# A minibinder against a Roseobacteraceae lipocalin-domain protein

The starting design is a 76-residue helical minibinder directed at a lipocalin/cytosolic fatty-acid binding domain-containing protein from Roseobacteraceae.

Starting design: SAAEIRAQLRRMRNRYIRQSSSPEKVSIIRSFLDEFLEEVDAADEEENAEQLEQLRERLQRLEQLLDRFVSRQRQQ

Target, possibly one domain of the full protein: MKLRVSLFSLLLLAACATAPTGPGYRDTGQPLSVTTRSDHARLSGDWVLRAATPPTPDMAGLVAVGFHPGETDTFTFTRRVCDAGGACETRRITRPATVLGPNRWRLSGPSGALELWVVWVDEGYRTAAIGTPDGSFGWVLDRAASGGGDRITAAREILEFNGYDEGALRMRPEGDNT

Backbone model:
Amino acid sequence: MKLRVSLFSLLLLAACATAPTGPGYRDTGQPLSVTTRSDHARLSGDWVLRAATPPTPDMAGLVAVGFHPGETDTFTFTRRVCDAGGACETRRITRPATVLGPNRWRLSGPSGALELWVVWVDEGYRTAAIGTPDGSFGWVLDRAASGGGDRITAAREILEFNGYDEGALRMRPEGDNT
Amino acid sequence: SAAEIRAQLRRMRNRYIRQSSSPEKVSIIRSFLDEFLEEVDAADEEENAEQLEQLRERLQRLEQLLDRFVSRQRQQ
């Protein structure tokens, strides 16, 4: 019956809280679907961000997401980060992912966990809709920086069907001029 | 019932594919309806009546989504 053990246990339990599950861009009373397409070899590689909810600070300037399946699945986030002087650089960070199930991953981050669900991917693996249960982010990804208007619109509509607020996913300018 | 949901999905597939103006839109519609049907089949196989009722309610929203998708104009 020693009190000192309970104090450390309380601190560790508090660290399990998912504090960064903040305000969402979706109605969490709606279910969130996961695509049944599980060909991870075809999902791999680089994807350009075509539409997104407003980013958290650690994802500010996000322009691309890479998926690399393997013994440990990893995700690479490419950001364009500009300093106060107006100089910009491309910053790339690779994070290991814990598999939660087919097309579902959890990544650790400075602002808390990122839970990535592939809600939809088109038959040709050219466009993907990415969501998360708490709605803290949503992405439309495409293999190219431009084109594919039908697929991009479908991906946004599918996220809205899954509870994302209308207009929450802001379209990125097409092309590589950003 | 699952049978009723499947019948509605077949009618929707036929209607929206007929309304679609491009092979790409047809492919997208077919793909999404097939994935929805897989959820229905899984719920039916598990005899999950509550999930089947939720899927039935979502079917109306799916129809609204497809109406918007086939009617949207592409602006650059």

All structures and effects on binding described here are computed, not measured.

The binder presents its second and third helices. Its Ile28, Phe32, Phe36, Leu62, Leu65 and Phe69 cover a target helix bearing Ala154, Ile158 and Phe161. Around this nonpolar patch, binder Glu24 pairs with target Arg151, binder Glu35 with target Arg37, and binder Arg68 and Arg72 with target Glu157. Each mutant is made from, and compared with, the best design so far, called the parent.

## E24F

Binder Glu24, on helix 2, rests against target Asp150 and forms a salt bridge with Arg151. Given E24F, the mutant is expected to fall far short of the parent in binding. No reliable placement emerges for it, but a phenyl ring cannot replace the ion pair and probably suits this charged site poorly.

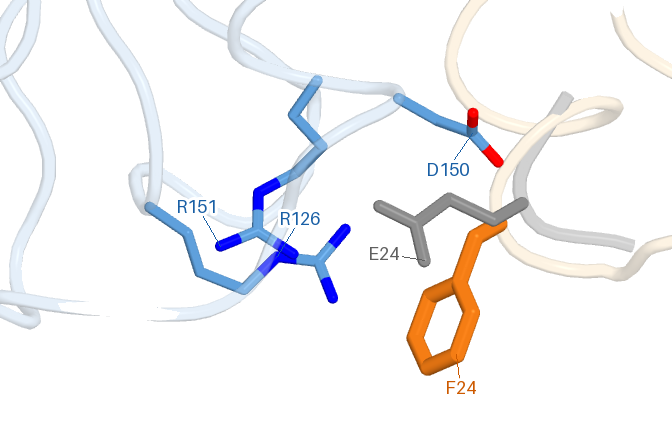
E24F near target Arg126, Asp150 and Arg151, with the old side chain gray, the new one orange and target residues blue. Here and below, any dashes link polar atoms that lie close in one sampled model; the text counts only contacts that most of the models share.

## E24R and R74M

Here the binder's partner for target Arg151 reverses charge, while Arg74 on helix 3, which has no lasting target contact, becomes methionine. Owing to these mutations, the complex is predicted to weaken. Its geometry is uncertain. Repulsion from target Arg151 is plausible, although the two mutations are not separated.

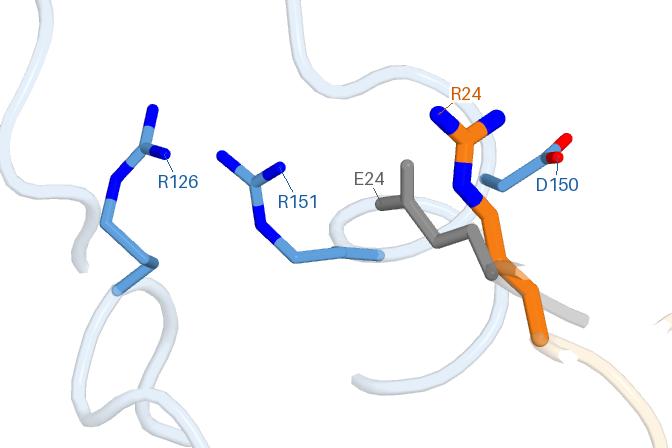
E24R beside target Arg126, Asp150 and Arg151.

## F69E

Binder Phe69, on helix 3, lies over target Ala154. F69E lowers predicted affinity. The mutant has no dependable binding arrangement, so it is only an inference that a carboxylate is costly to bury against alanine's methyl group.

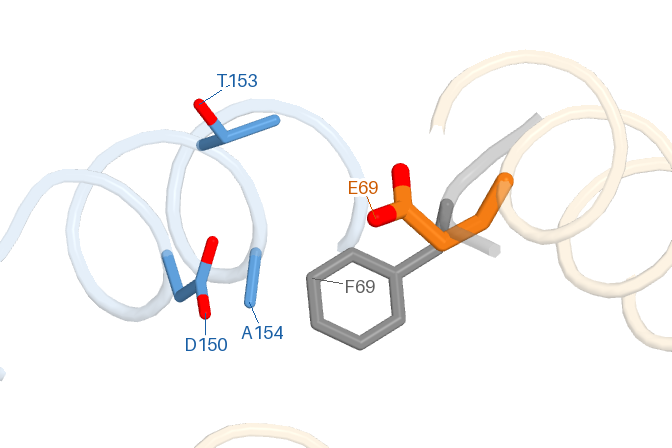
F69E, overlaid on the parent's pose, with target Asp150, Thr153 and Ala154.

## L65M

Binder Leu65, on helix 3, touches target Glu157 and Phe161. The L65M mutant probably binds better, according to the prediction, and becomes the parent. Methionine keeps both contacts and adds target Ile158, suggesting that its longer, unbranched chain reaches further into the nonpolar patch. Binder Ser22 also gains a hydrogen bond to target Asp150.

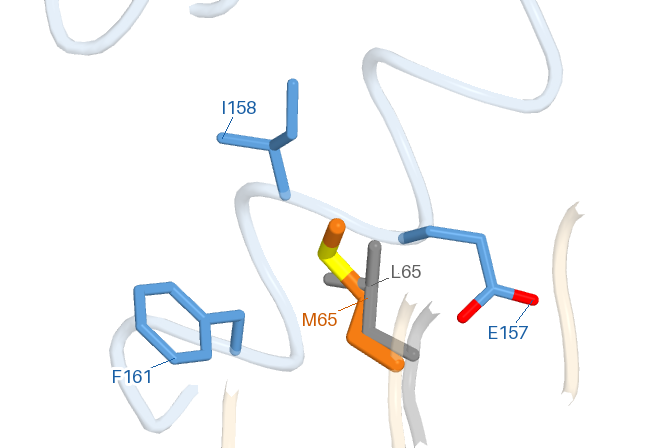
L65M with target Glu157, Ile158 and Phe161.

## S22T and K25A

Both binder residues meet target Asp150: Ser22 hydrogen-bonds from a loop, and Lys25 leans against it from helix 2. Given S22T and K25A, binding is expected to fall below the parent's. Both replacements merely graze the aspartate, and binder Glu24 loses touch with it. A looser hold on this edge may explain the decline, with either mutation responsible.

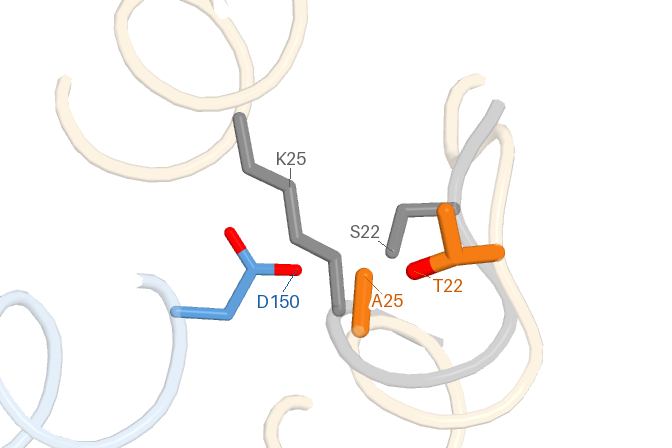
S22T and K25A around target Asp150.

## E35P

Binder Glu35, on helix 2, hydrogen-bonds to Thr35 and pairs with Arg37 in a target loop. Owing to E35P, the modelled complex weakens. Proline makes no persistent contact, and binder Ser22 and Glu24 lose contacts too. Removing the carboxylate is a likely cause, perhaps compounded by proline's disruption of helical hydrogen bonding.

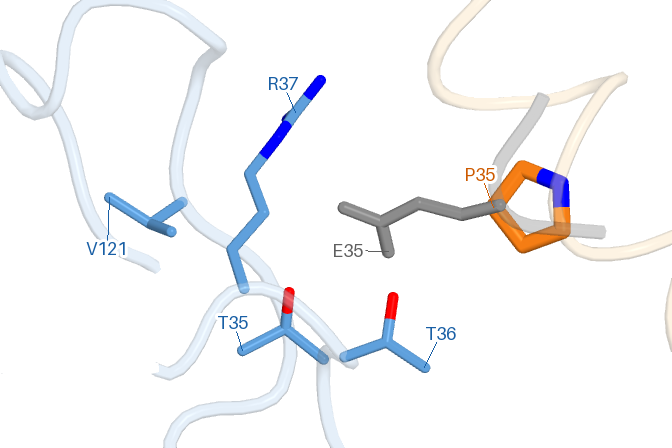
E35P facing target Thr35, Thr36 and Arg37.

## E35H and Q76N

The same loop-binding glutamate becomes histidine, and the binder's terminal Gln76, without a regular target partner, becomes asparagine. The pair reduces computed affinity. Binder Asn76 stays unengaged, while His35 shifts to a hydrogen bond with target Ser33. That bond apparently cannot replace the salt bridge, though binder Phe32 also parts from target Phe161.

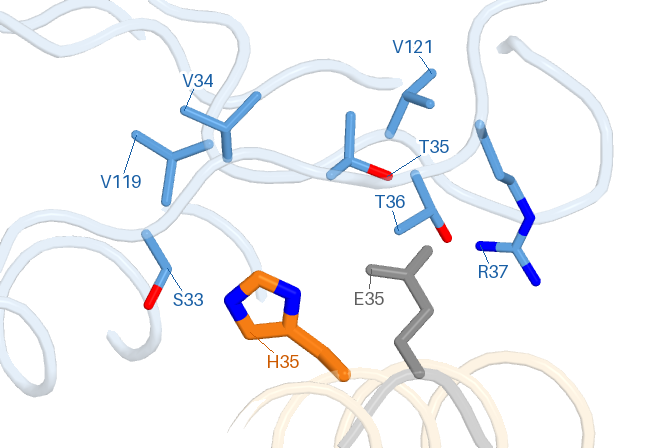
E35H with target Ser33, Thr35 and Arg37.

## K25Q and Q73V

Binder Lys25 lies against target Asp150, whereas Gln73, on helix 3, makes no consistent contact. This double mutant is predicted to bind far better and becomes the parent, retaining L65M. Binder Gln25 hydrogen-bonds to target Asp150 as Ser22 releases it, and binder Val73 settles against target Asp150 and Thr153. Binder Ser31 also gains a hydrogen bond to target Trp120. The pair seems to grip this end of the target helix from two sides, but neither mutation can take sole credit.

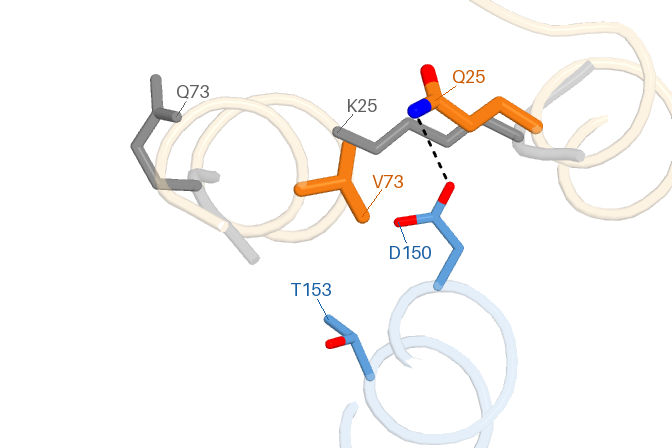
K25Q and Q73V with target Asp150 and Thr153.

## M65V and R72M

Binder Met65 touches target Glu157, Ile158 and Phe161. Further along helix 3, Arg72 lies against target Thr153 and forms salt bridges with Glu157, Glu160 and Glu166. Given M65V and R72M, the mutant is expected to bind far less well than the parent. Valine misses target Ile158, and the new methionine retains only target Thr153. Shorter reach and lost charge pairing may both contribute.

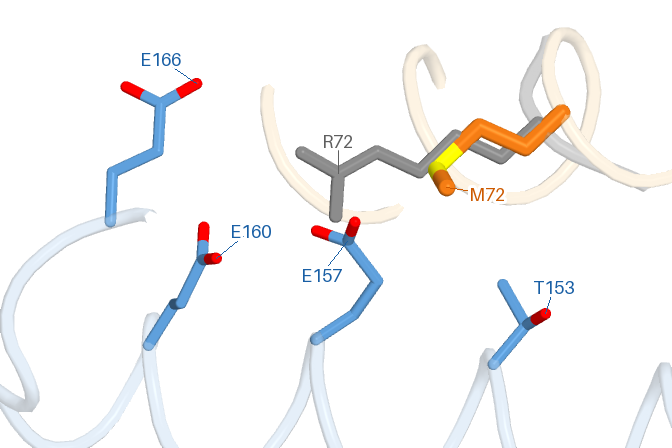
R72M among target Thr153, Glu157, Glu160 and Glu166.

## F32L

Binder Phe32, on helix 2, nestles against target Trp120, Ala154 and Ile158. With F32L, the complex is predicted to weaken. Leucine keeps the tryptophan and isoleucine contacts but loses the alanine, suggesting that this space needs the ring's bulk as well as its hydrophobicity.

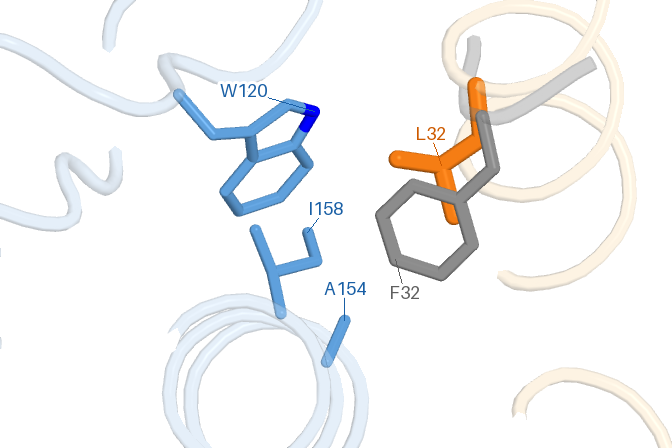
F32L with target Trp120, Ala154 and Ile158.

## F69H

In this parent, binder Phe69 covers target Thr153 and Ala154. F69H sharply lowers predicted affinity. Histidine abandons both to hydrogen-bond with target Glu157, which loses its salt bridge to binder Arg68. The bond from binder Gln25 to target Asp150 also disappears. As with F69E, a polar side chain seems a poor cover for this surface.

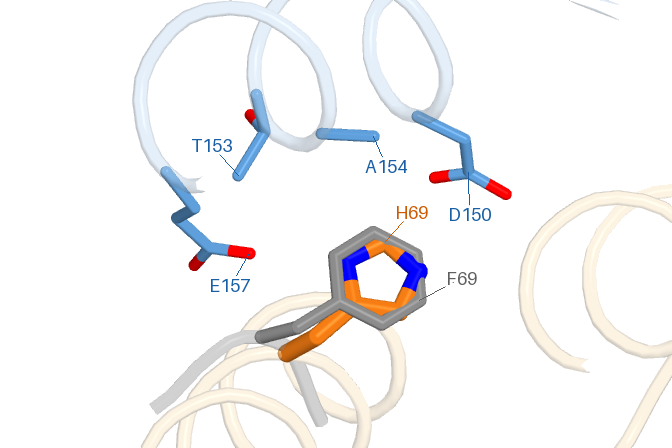
F69H near target Thr153, Ala154 and Glu157.

## E35R and F36W

Binder Glu35 engages target Thr35 and Arg37, while its helix 2 neighbor Phe36 touches target Phe161. The mutant carrying E35R and F36W probably binds worse, as modelled. Tryptophan keeps the aromatic contact. Arginine reaches target Thr36 and the backbone of Val34 but forfeits the salt bridge, and binder Glu38 lets go of target Thr36. Charge reversal is a plausible cause, though the larger ring may contribute.

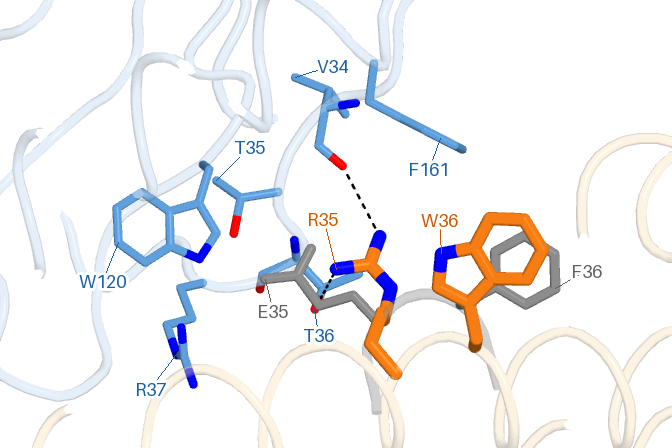
E35R and F36W with target Val34, Thr36, Arg37 and Phe161.

## E35D and L62F

Binder Glu35, the partner of target Thr35 and Arg37, shortens by a methylene, while Leu62 on helix 3, touching target Phe161, becomes aromatic. Given E35D and L62F, the mutant is expected to surpass the parent in binding, and both mutations are carried forward. Aspartate preserves the glutamate's interactions and adds a hydrogen bond to the backbone of target Thr36. Binder Phe62 meets target Phe161. A closer fit to the loop, contact between the rings, or both could account for the gain.

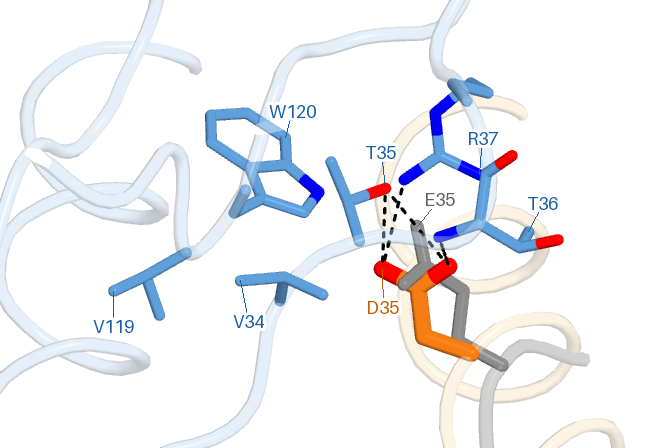
E35D beside target Thr35, Thr36 and Arg37.

## F69L and V73I

Binder Phe69 covers target Thr153 and Ala154, and binder Val73 adjoins target Asp150 and Thr153. With F69L and V73I, the modelled complex holds about as well as before, and the parent is kept. Leucine retains the ring's partners and adds target Glu157, while isoleucine keeps only target Asp150. Binder position 69 thus appears to tolerate a nonaromatic hydrophobe, at least in this pairing.

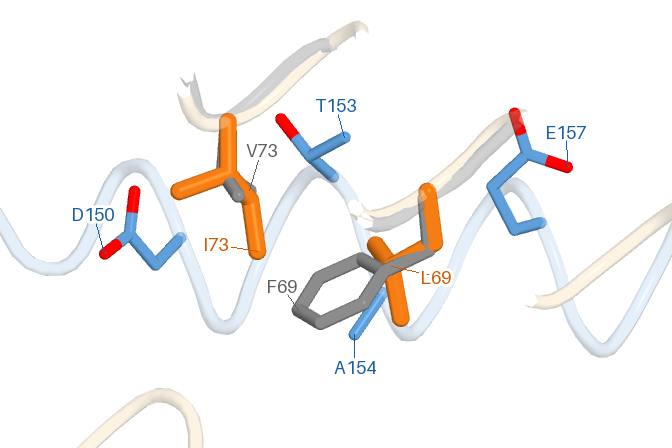
F69L and V73I with target Asp150, Thr153, Ala154 and Glu157.

## I28R and F62W

Binder Ile28, on helix 2, sits among target Trp120, Asp150, Arg151 and Ala154, and binder Phe62 touches target Phe161. Together, I28R and F62W greatly reduce predicted affinity. With no trustworthy placement, contacts cannot explain the loss. A charge buried beside target Arg151 and crowding by the larger ring are both possible.

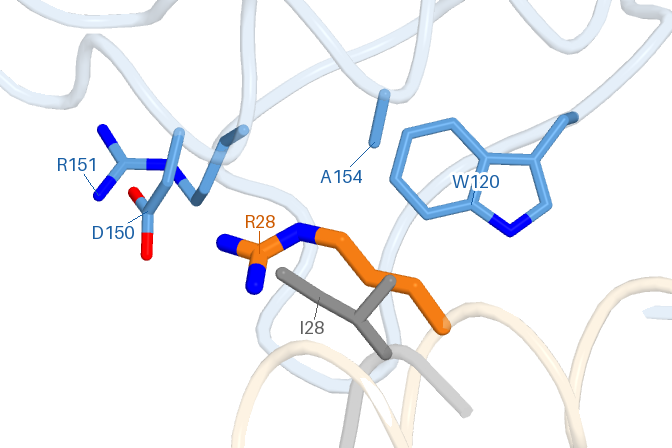
I28R among target Trp120, Asp150, Arg151 and Ala154.

## D35N

Binder Asp35 holds target Thr35, Thr36 and Arg37. The D35N mutant is predicted to bind worse. Asparagine loses these interactions and only brushes target Val119 and Trp120. Because the amide is nearly the size of the acid, the result points to the carboxylate itself as the important feature.

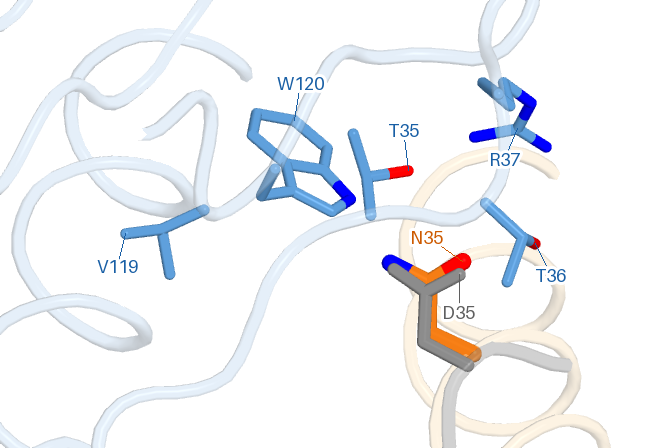
D35N with target Thr35, Thr36, Arg37, Val119 and Trp120.

## The resulting design

The best design carries K25Q, E35D, L62F, L65M and Q73V. Its interface is modelled with confidence, and it is predicted to bind far better than the starting design.

Final sequence: SAAEIRAQLRRMRNRYIRQSSSPEQVSIIRSFLDDFLEEVDAADEEENAEQLEQLRERLQRFEQMLDRFVSRVRQQ

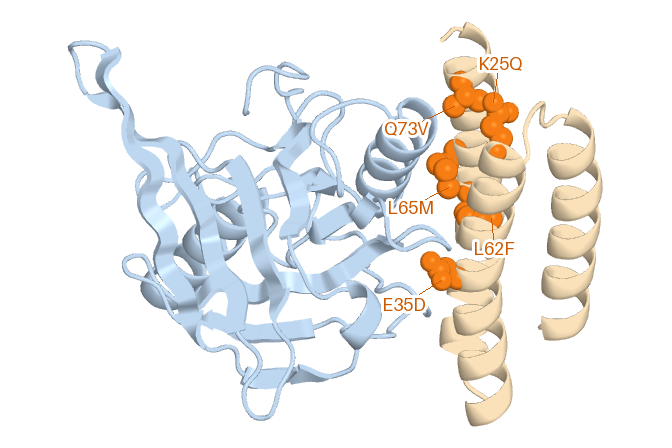
The whole final complex, with the target pale blue, the binder pale orange and side chains that differ from the start as orange spheres.

## What this target wants from a binder

The predictions favor a nonpolar face over target Trp120, Ala154, Ile158 and Phe161. On the binder, that means phenylalanine rather than leucine at 32, methionine's reach at 65, and a hydrophobe such as phenylalanine or perhaps leucine at 69. Binder Ile28, Phe36 and Phe62 complete this face, and Gln25 with Val73 is favored around target Asp150, although the evidence for these five comes from paired mutations.

At the rim, the predictions favor complementary charges: binder Glu24 for target Arg151, an acid at binder position 35 for the target's Thr35 to Arg37 loop, and probably binder Arg72 for target Glu157. They disfavor removing or reversing these charges, shortening the central hydrophobes at binder positions 32 and 65, and placing polar side chains at 69 or, less certainly, 28.